Side-chain choices for a minibinder against peptidase M4

The target is peptidase M4 from Oceanospirillales: MPYLVKTLLLSLVCFAVGANADPQDKVDPDSAAELVDKGLIVSLDQLLAQHSVLTRNRMLDLELEQSDGEFTYEIEVLHADGHVSEYEFDAVTGELLQEVFGE

The starting design is an 85-residue minibinder: MSIEEIINNKEILEKIAKEYEKVHREDQIGRMSPETAMRIALNRLTARGEELFKDITVDDYSDEEIEALAKEAEKVVKELRKKQQ

Predicted structure:
Amino acid sequence: MPYLVKTLLLSLVCFAVGANADPQDKVDPDSAAELVDKGLIVSLDQLLAQHSVLTRNRMLDLELEQSDGEFTYEIEVLHADGHVSEYEFDAVTGELLQEVFGE
Amino acid sequence: MSIEEIINNKEILEKIAKEYEKVHREDQIGRMSPETAMRIALNRLTARGEELFKDITVDDYSDEEIEALAKEAEKVVKELRKKQQ
């Protein structure tokens, strides 16, 4: 039986995002494209080329976020064994900062 | 299920096209390739466990097959937008 924790977590994230409808944590698409065009952050395709784990598994979601002047890519991946990981990358360098394992 | 079978099934293709469009709208970077967006859309739909998608195995499709599906999905998205206007 699929565990519905993932559904509850998505609902909780939606509430948190709604409660944090503060624009400084999310990058709008026009600003993100400009950052890539100017070479200030790596493109998603470049990030995927640097990290085979993102292409060898099932990507489910991706976001670009900004906090305190730092940009991060947050990418959710479903692994072959059924677990979900959320990866955080430094958007300027493409370096993996953190992996958070889901269940 | 083959790409041809997917393309010829209106119900499946329409749901794929809607999710594909949603992935592109969520693309805050603006540089996502059609192939990447389509694989994400298929991964989401198949991970939900819906009966309609049970015979779809995303990893079995080549990049060329995914690109062809993305082109068909783009046509469906364009048609859906015309109907909503």

The site centers on a target strand, R58 to L64, that mixes hydrophobic and charged residues, with target L44 and Y73 nearby. The binder meets it with I40, N43 and R44 on helix 3 and a loop carrying I29 and M32. All structures and binding outcomes here are computational estimates, not measurements. Each candidate is built from, and compared with, the best so far, called the working design.

1. What does E26Q/R44G do? It is expected to reduce affinity sharply. E26Q removes a helix 2 negative charge near target D61, but R44G gives up a salt bridge to D61 and a hydrogen bond to the target L60 backbone. No reliable complex emerges, plausibly because those losses outweigh any relief from repulsion.

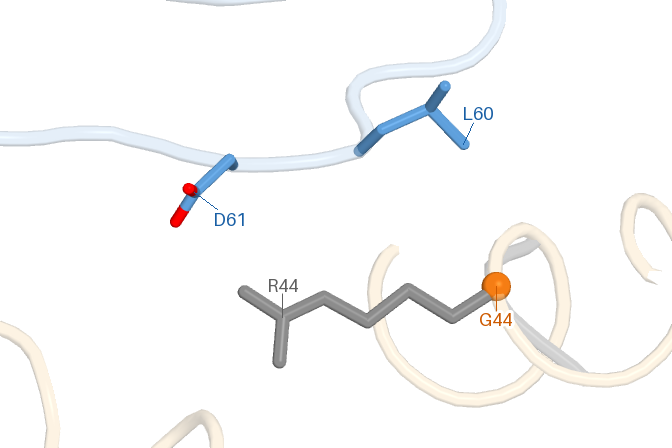
R44G is overlaid on the earlier pose beside target L60 and D61, with the old side chain gray, the new orange and target residues blue. Each close-up shows one of several predicted models, with close polar atoms joined by dashes; some don't hold up in repeat predictions, and the text doesn't count them.

2. How does I29W/I40H fare? The pair is computed to be highly unfavorable. Binder I29 had rested against target L62 and Y73, and I40 against target M59, L60 and L62. The rings may fit these surfaces poorly, but the docking becomes uncertain and neither can be singled out.

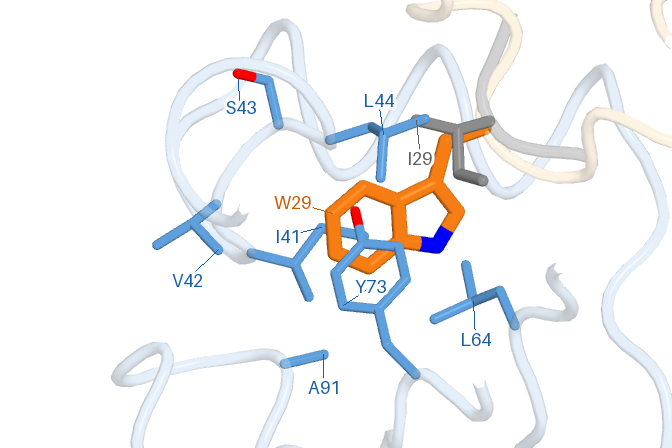
I29W is overlaid on the earlier pose near target L44, L64 and Y73.

3. What about I40Y/N43L, both on helix 3? This is expected to reduce affinity greatly, with no dependable binding geometry. Leucine cannot keep the side-chain hydrogen bond from N43 to the target M59 backbone, and tyrosine may crowd the strand where isoleucine fit.

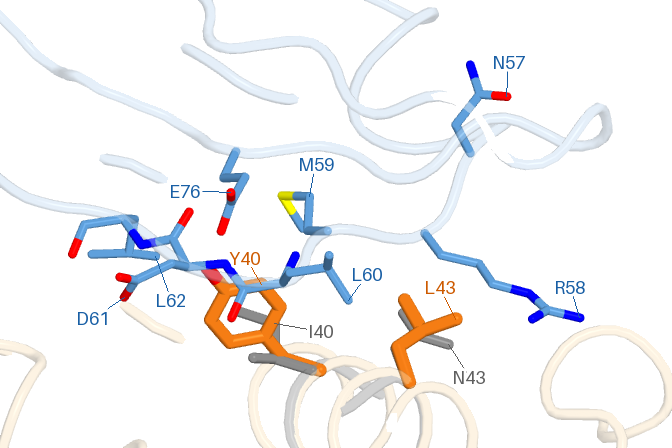
I40Y/N43L is overlaid on the earlier pose along target R58 to L62.

4. Does I40V/A47Q make a difference? It is computed to be roughly neutral and is not kept. The binder shifts, bringing V40 to target T55 and Q47, also on helix 3, to target R56. Binder N43 and R44 lose their hydrogen bonds to the strand, perhaps offset by new loop contacts with target A32 and A33.

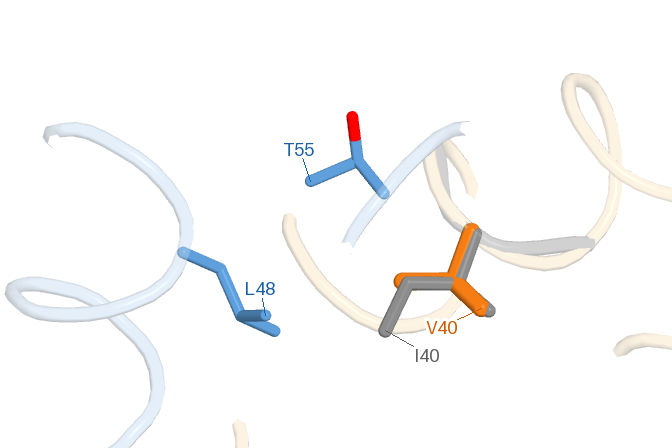
I40V appears near target L48 and T55, with the old binder overlaid on the new pose.

5. What follows from T57D? The replacement is expected to enhance affinity. This loop threonine had no consistent partner, whereas aspartate forms a salt bridge with target R58, and binder D59 gains one too. Two carboxylates around one arginine likely explain the gain, and T57D enters the working design.

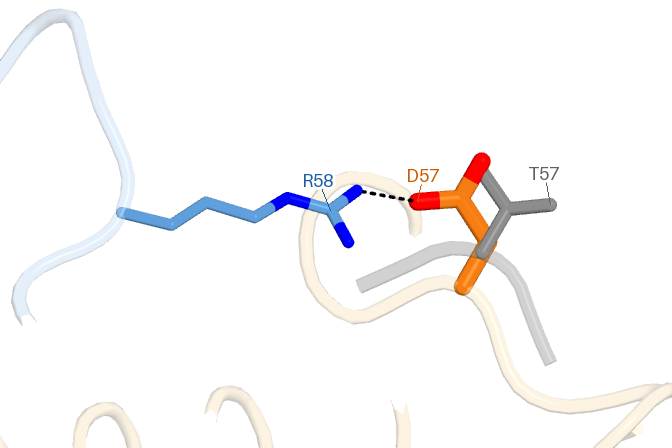
T57D is shown with target R58.

6. How does the loop take I29Y? The change is computed to be unfavorable. Isoleucine lies against target L62 and L64 in the working design, while tyrosine instead meets target V36, S43 and L44. Leaving the strand's leucines seems to cost more than the new contacts return.

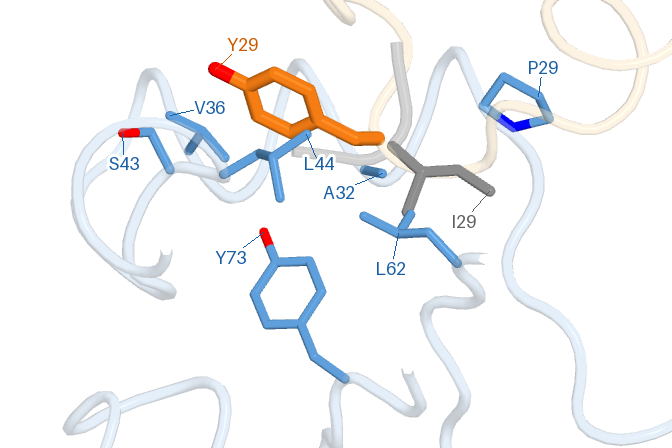
I29Y is shown among target V36, S43, L44 and L62.

7. And M32W/I40E? Together they are expected to reduce affinity severely, and the binder has no clear placement. Tryptophan may be too bulky where flexible methionine touched target L44 and L62. Glutamate, meanwhile, brings a charge to the position facing hydrophobic target M59 and L60.

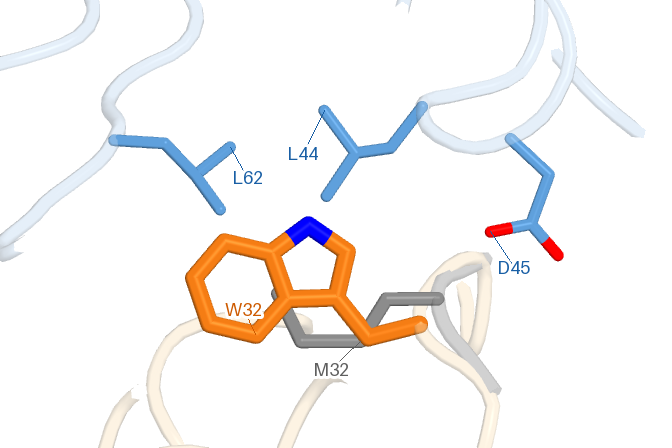
M32W is overlaid on the earlier pose near target L44, D45 and L62.

8. Where does I29V/N43E lead? This candidate is computed to be strongly unfavorable, without a trustworthy docked structure. Valine offers less surface to target L62 and L64, and glutamate lacks the amide with which N43 bonded to the target M59 backbone. Either loss could be responsible.

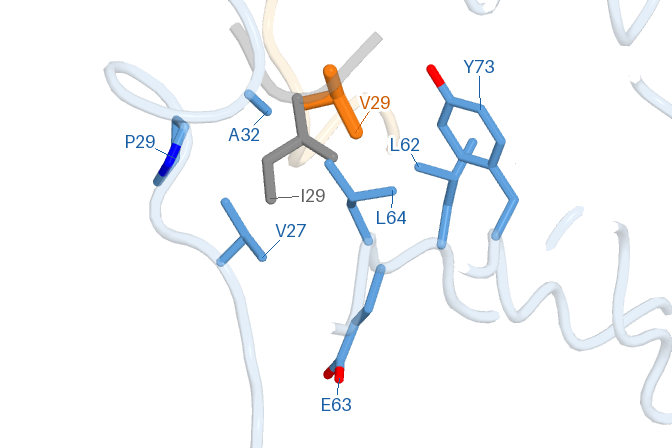
I29V is shown with target L62, L64 and Y73.

9. What happens with two tyrosines, G30Y/R44Y? They are expected to reduce affinity drastically, leaving the complex poorly defined. The G30 backbone had hydrogen-bonded to that of target L44, a geometry that may depend on glycine's flexibility. Replacing binder R44 also forfeits the salt bridge to target D61.

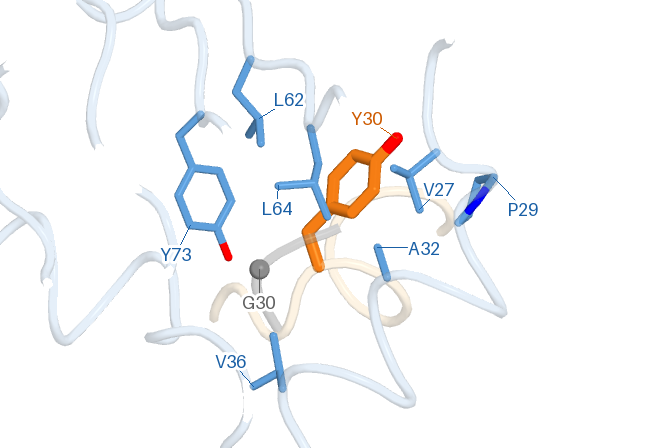
G30Y is overlaid on the earlier pose near target V36, L62, L64 and Y73.

10. How does R31I/V58P compare? It is computed to be favorable, and both replacements are carried forward. Binder R31 had touched target A33 and V36 and paired with target D37. In a shifted pose, I31 covers target L62 and L64, while P58 settles against target R58, which valine only grazed. Binder I29 loses target L62 and binder M32 loses target L44, so the new packing apparently more than compensates, though each replacement's share is unknown.

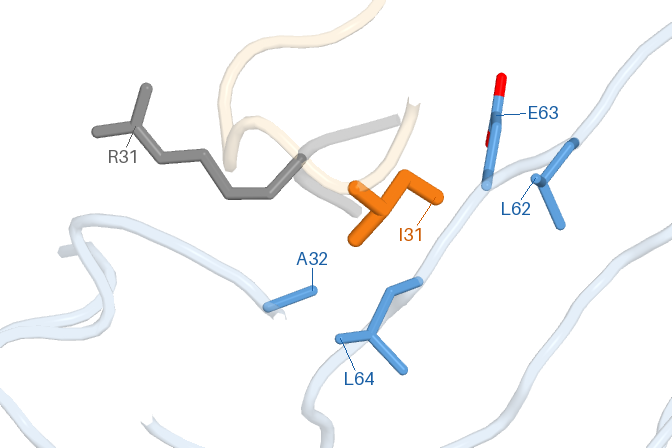
R31I appears near target A32, L62, E63 and L64, with the old binder overlaid on the new pose.

11. What does I40W do alone? It is expected to reduce affinity steeply. Isoleucine had fitted against target M59 and L60, and with tryptophan no convincing complex is predicted. The space between binder helix and target strand is probably too tight for an indole.

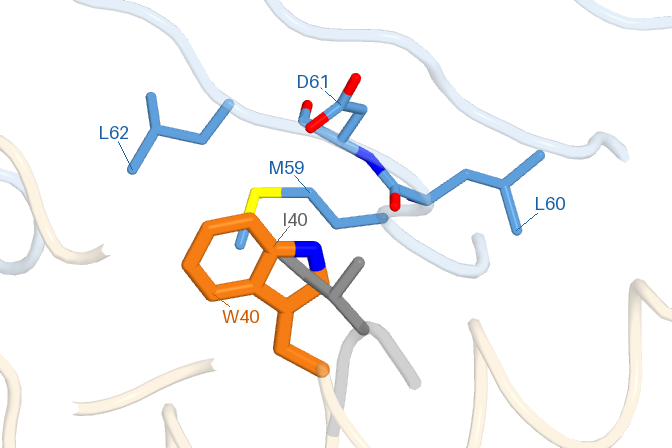
I40W is shown beside target M59 to L62.

12. What of a smaller ring, I40H? This is computed to be very unfavorable as well, again with uncertain docking. Histidine is flat and polar, so the surface at target M59 and L60 seems to select for aliphatic character as well as size.

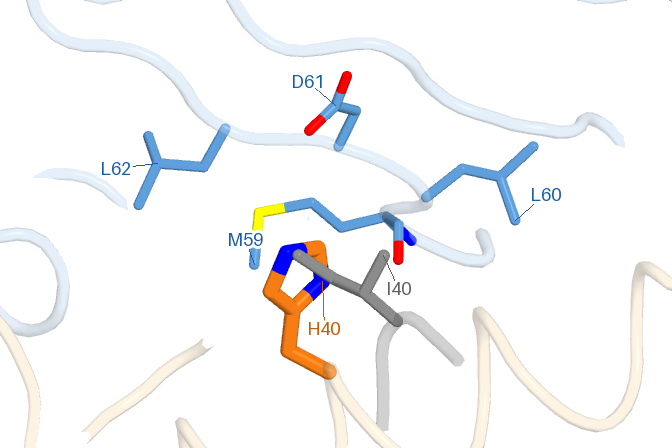
I40H is shown beside target M59 to L62.

13. How does helix 3 respond to I40V/R44Y? The combination is expected to reduce affinity greatly and yields no reliable arrangement. Valine trims the side chain facing target M59 and L60, and tyrosine cannot form arginine's salt bridge with target D61. Valine's tolerance in candidate 4 points toward R44Y, although that design docked differently.

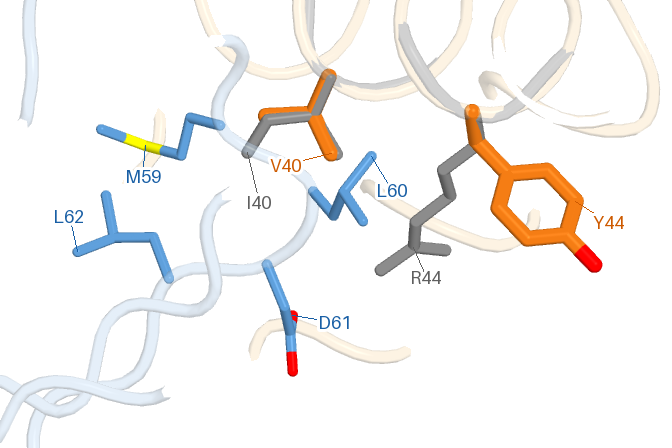
I40V/R44Y is overlaid on the earlier pose along target M59 to L62.

14. What comes of I29F/N43L? It is computed to be heavily unfavorable, and the binding mode is unresolved. Binder I29 had touched target P29 and L64, while N43 bonded to the target M59 backbone. Losing that bond is a plausible cause, shared with candidates 3 and 8, but N43 never changes alone.

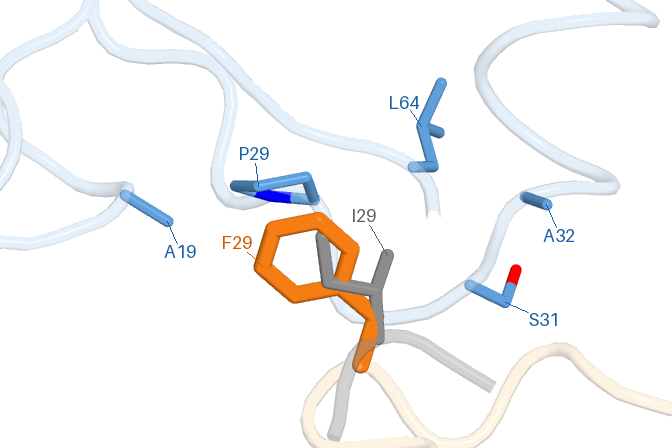
I29F is overlaid on the earlier pose near target P29, A32 and L64.

15. And I29Y/L42I? This pair is expected to enhance affinity greatly and joins the working design. Where isoleucine met target P29 and L64, tyrosine nestles against target L35, L64 and F71, and its backbone hydrogen-bonds to that of target A32. Binder position 42, on helix 3, makes no lasting target contact before or after, so tyrosine is the likelier contributor, though it is not isolated. The contrast with candidate 6 may arise because I31 now covers target L62, freeing the ring to sit elsewhere.

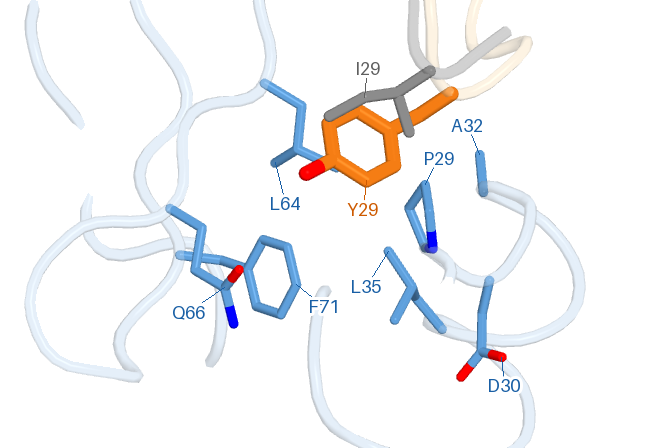
I29Y is shown among target A32, L35, L64 and F71.

16. What is the effect of Y29L? It is computed to be unfavorable. Leucine keeps the backbone bond to target A32 and the contact with target L64, but misses target L35 and F71. Binder I31 picks up target E63, apparently too little to make up for the ring's reach.

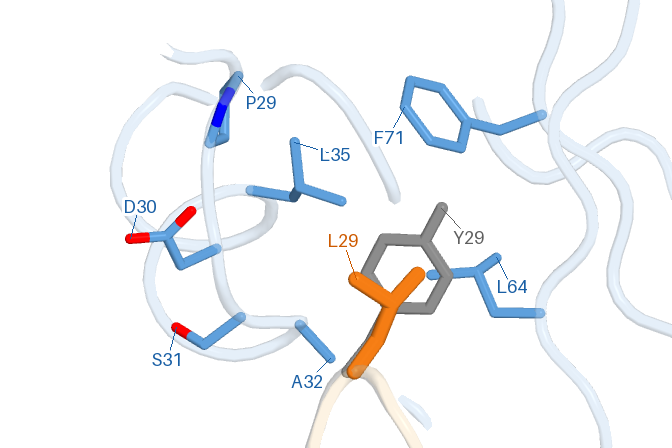
Y29L is shown among target A32, L35, L64 and F71.

17. How about a charge there, Y29K? Lysine is expected to reduce affinity. It finds no stable partner, losing both tyrosine's packing and the backbone bond, presumably because a charged group suits this hydrophobic patch poorly. Binder I31 and I40 gain contacts with target E63 and D61, respectively, and binder E26 is no longer near D61, but these changes do not compensate.

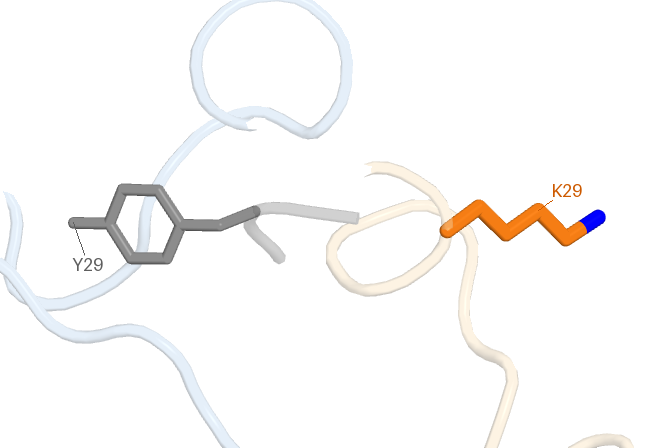
Y29K is shown with the old binder overlaid on the new pose and no target residue close enough to draw.

18. What do two tryptophans, I40W/P58W, bring? They are computed to be strongly unfavorable, with no well-defined complex. Binder I40 had contacted target M59 and L60, and P58 target R58. I40W alone is similarly damaging in candidate 11, so little can be inferred about P58W.

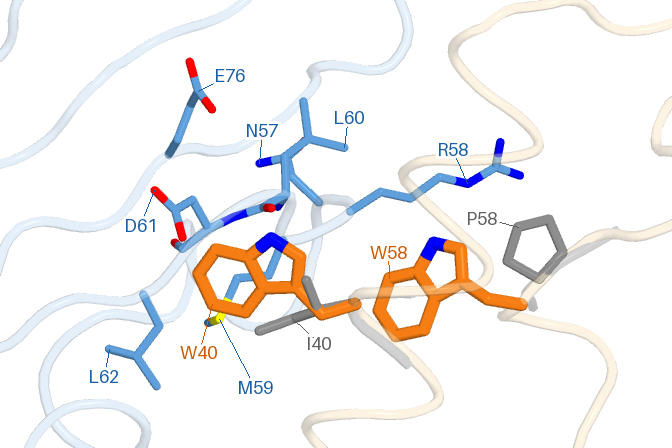
I40W/P58W is overlaid on the earlier pose along target R58 to L62.

The best design overall is candidate 15, which carries I29Y/R31I/L42I/T57D/V58P and is predicted to bind far better than the start, through a confidently modelled interface: MSIEEIINNKEILEKIAKEYEKVHREDQYGIMSPETAMRIAINRLTARGEELFKDIDPDDYSDEEIEALAKEAEKVVKELRKKQQ

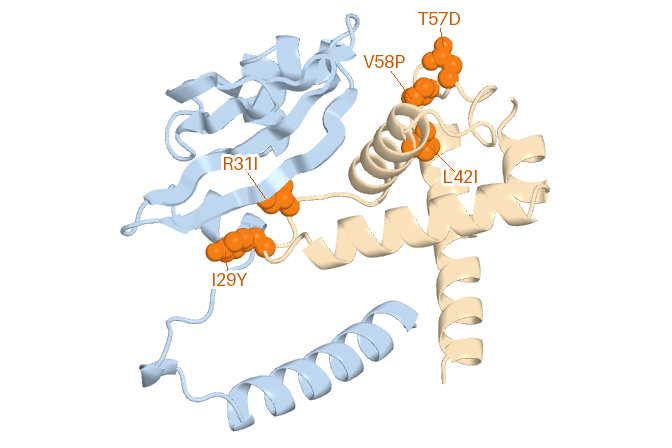
The whole final complex shows the target in pale blue, the binder in pale orange and the side chains that differ from the start as orange spheres.

What, then, does this target want? The predictions favor a hydrophobic binder loop, with tyrosine at 29 against target L35, L64 and F71, isoleucine at 31 against target L44, L62, L64 and Y73, and methionine at 32 on target L62. Context matters, since tyrosine is disfavored in the earlier design that still has R31.

Along the strand, they favor a compact aliphatic residue at binder 40 for target M59 and L60, asparagine at 43 for the target M59 backbone, and arginine at 44 for the target L60 backbone and D61. Binder D57 and D59, with P58 between them, complement target R58. The predictions argue against rings at binder 40 and against trading the final Y29 for leucine or lysine. Replacing binder G30, M32, N43 or R44, or placing a negative charge at 40, also looks risky, though that evidence comes only from paired replacements.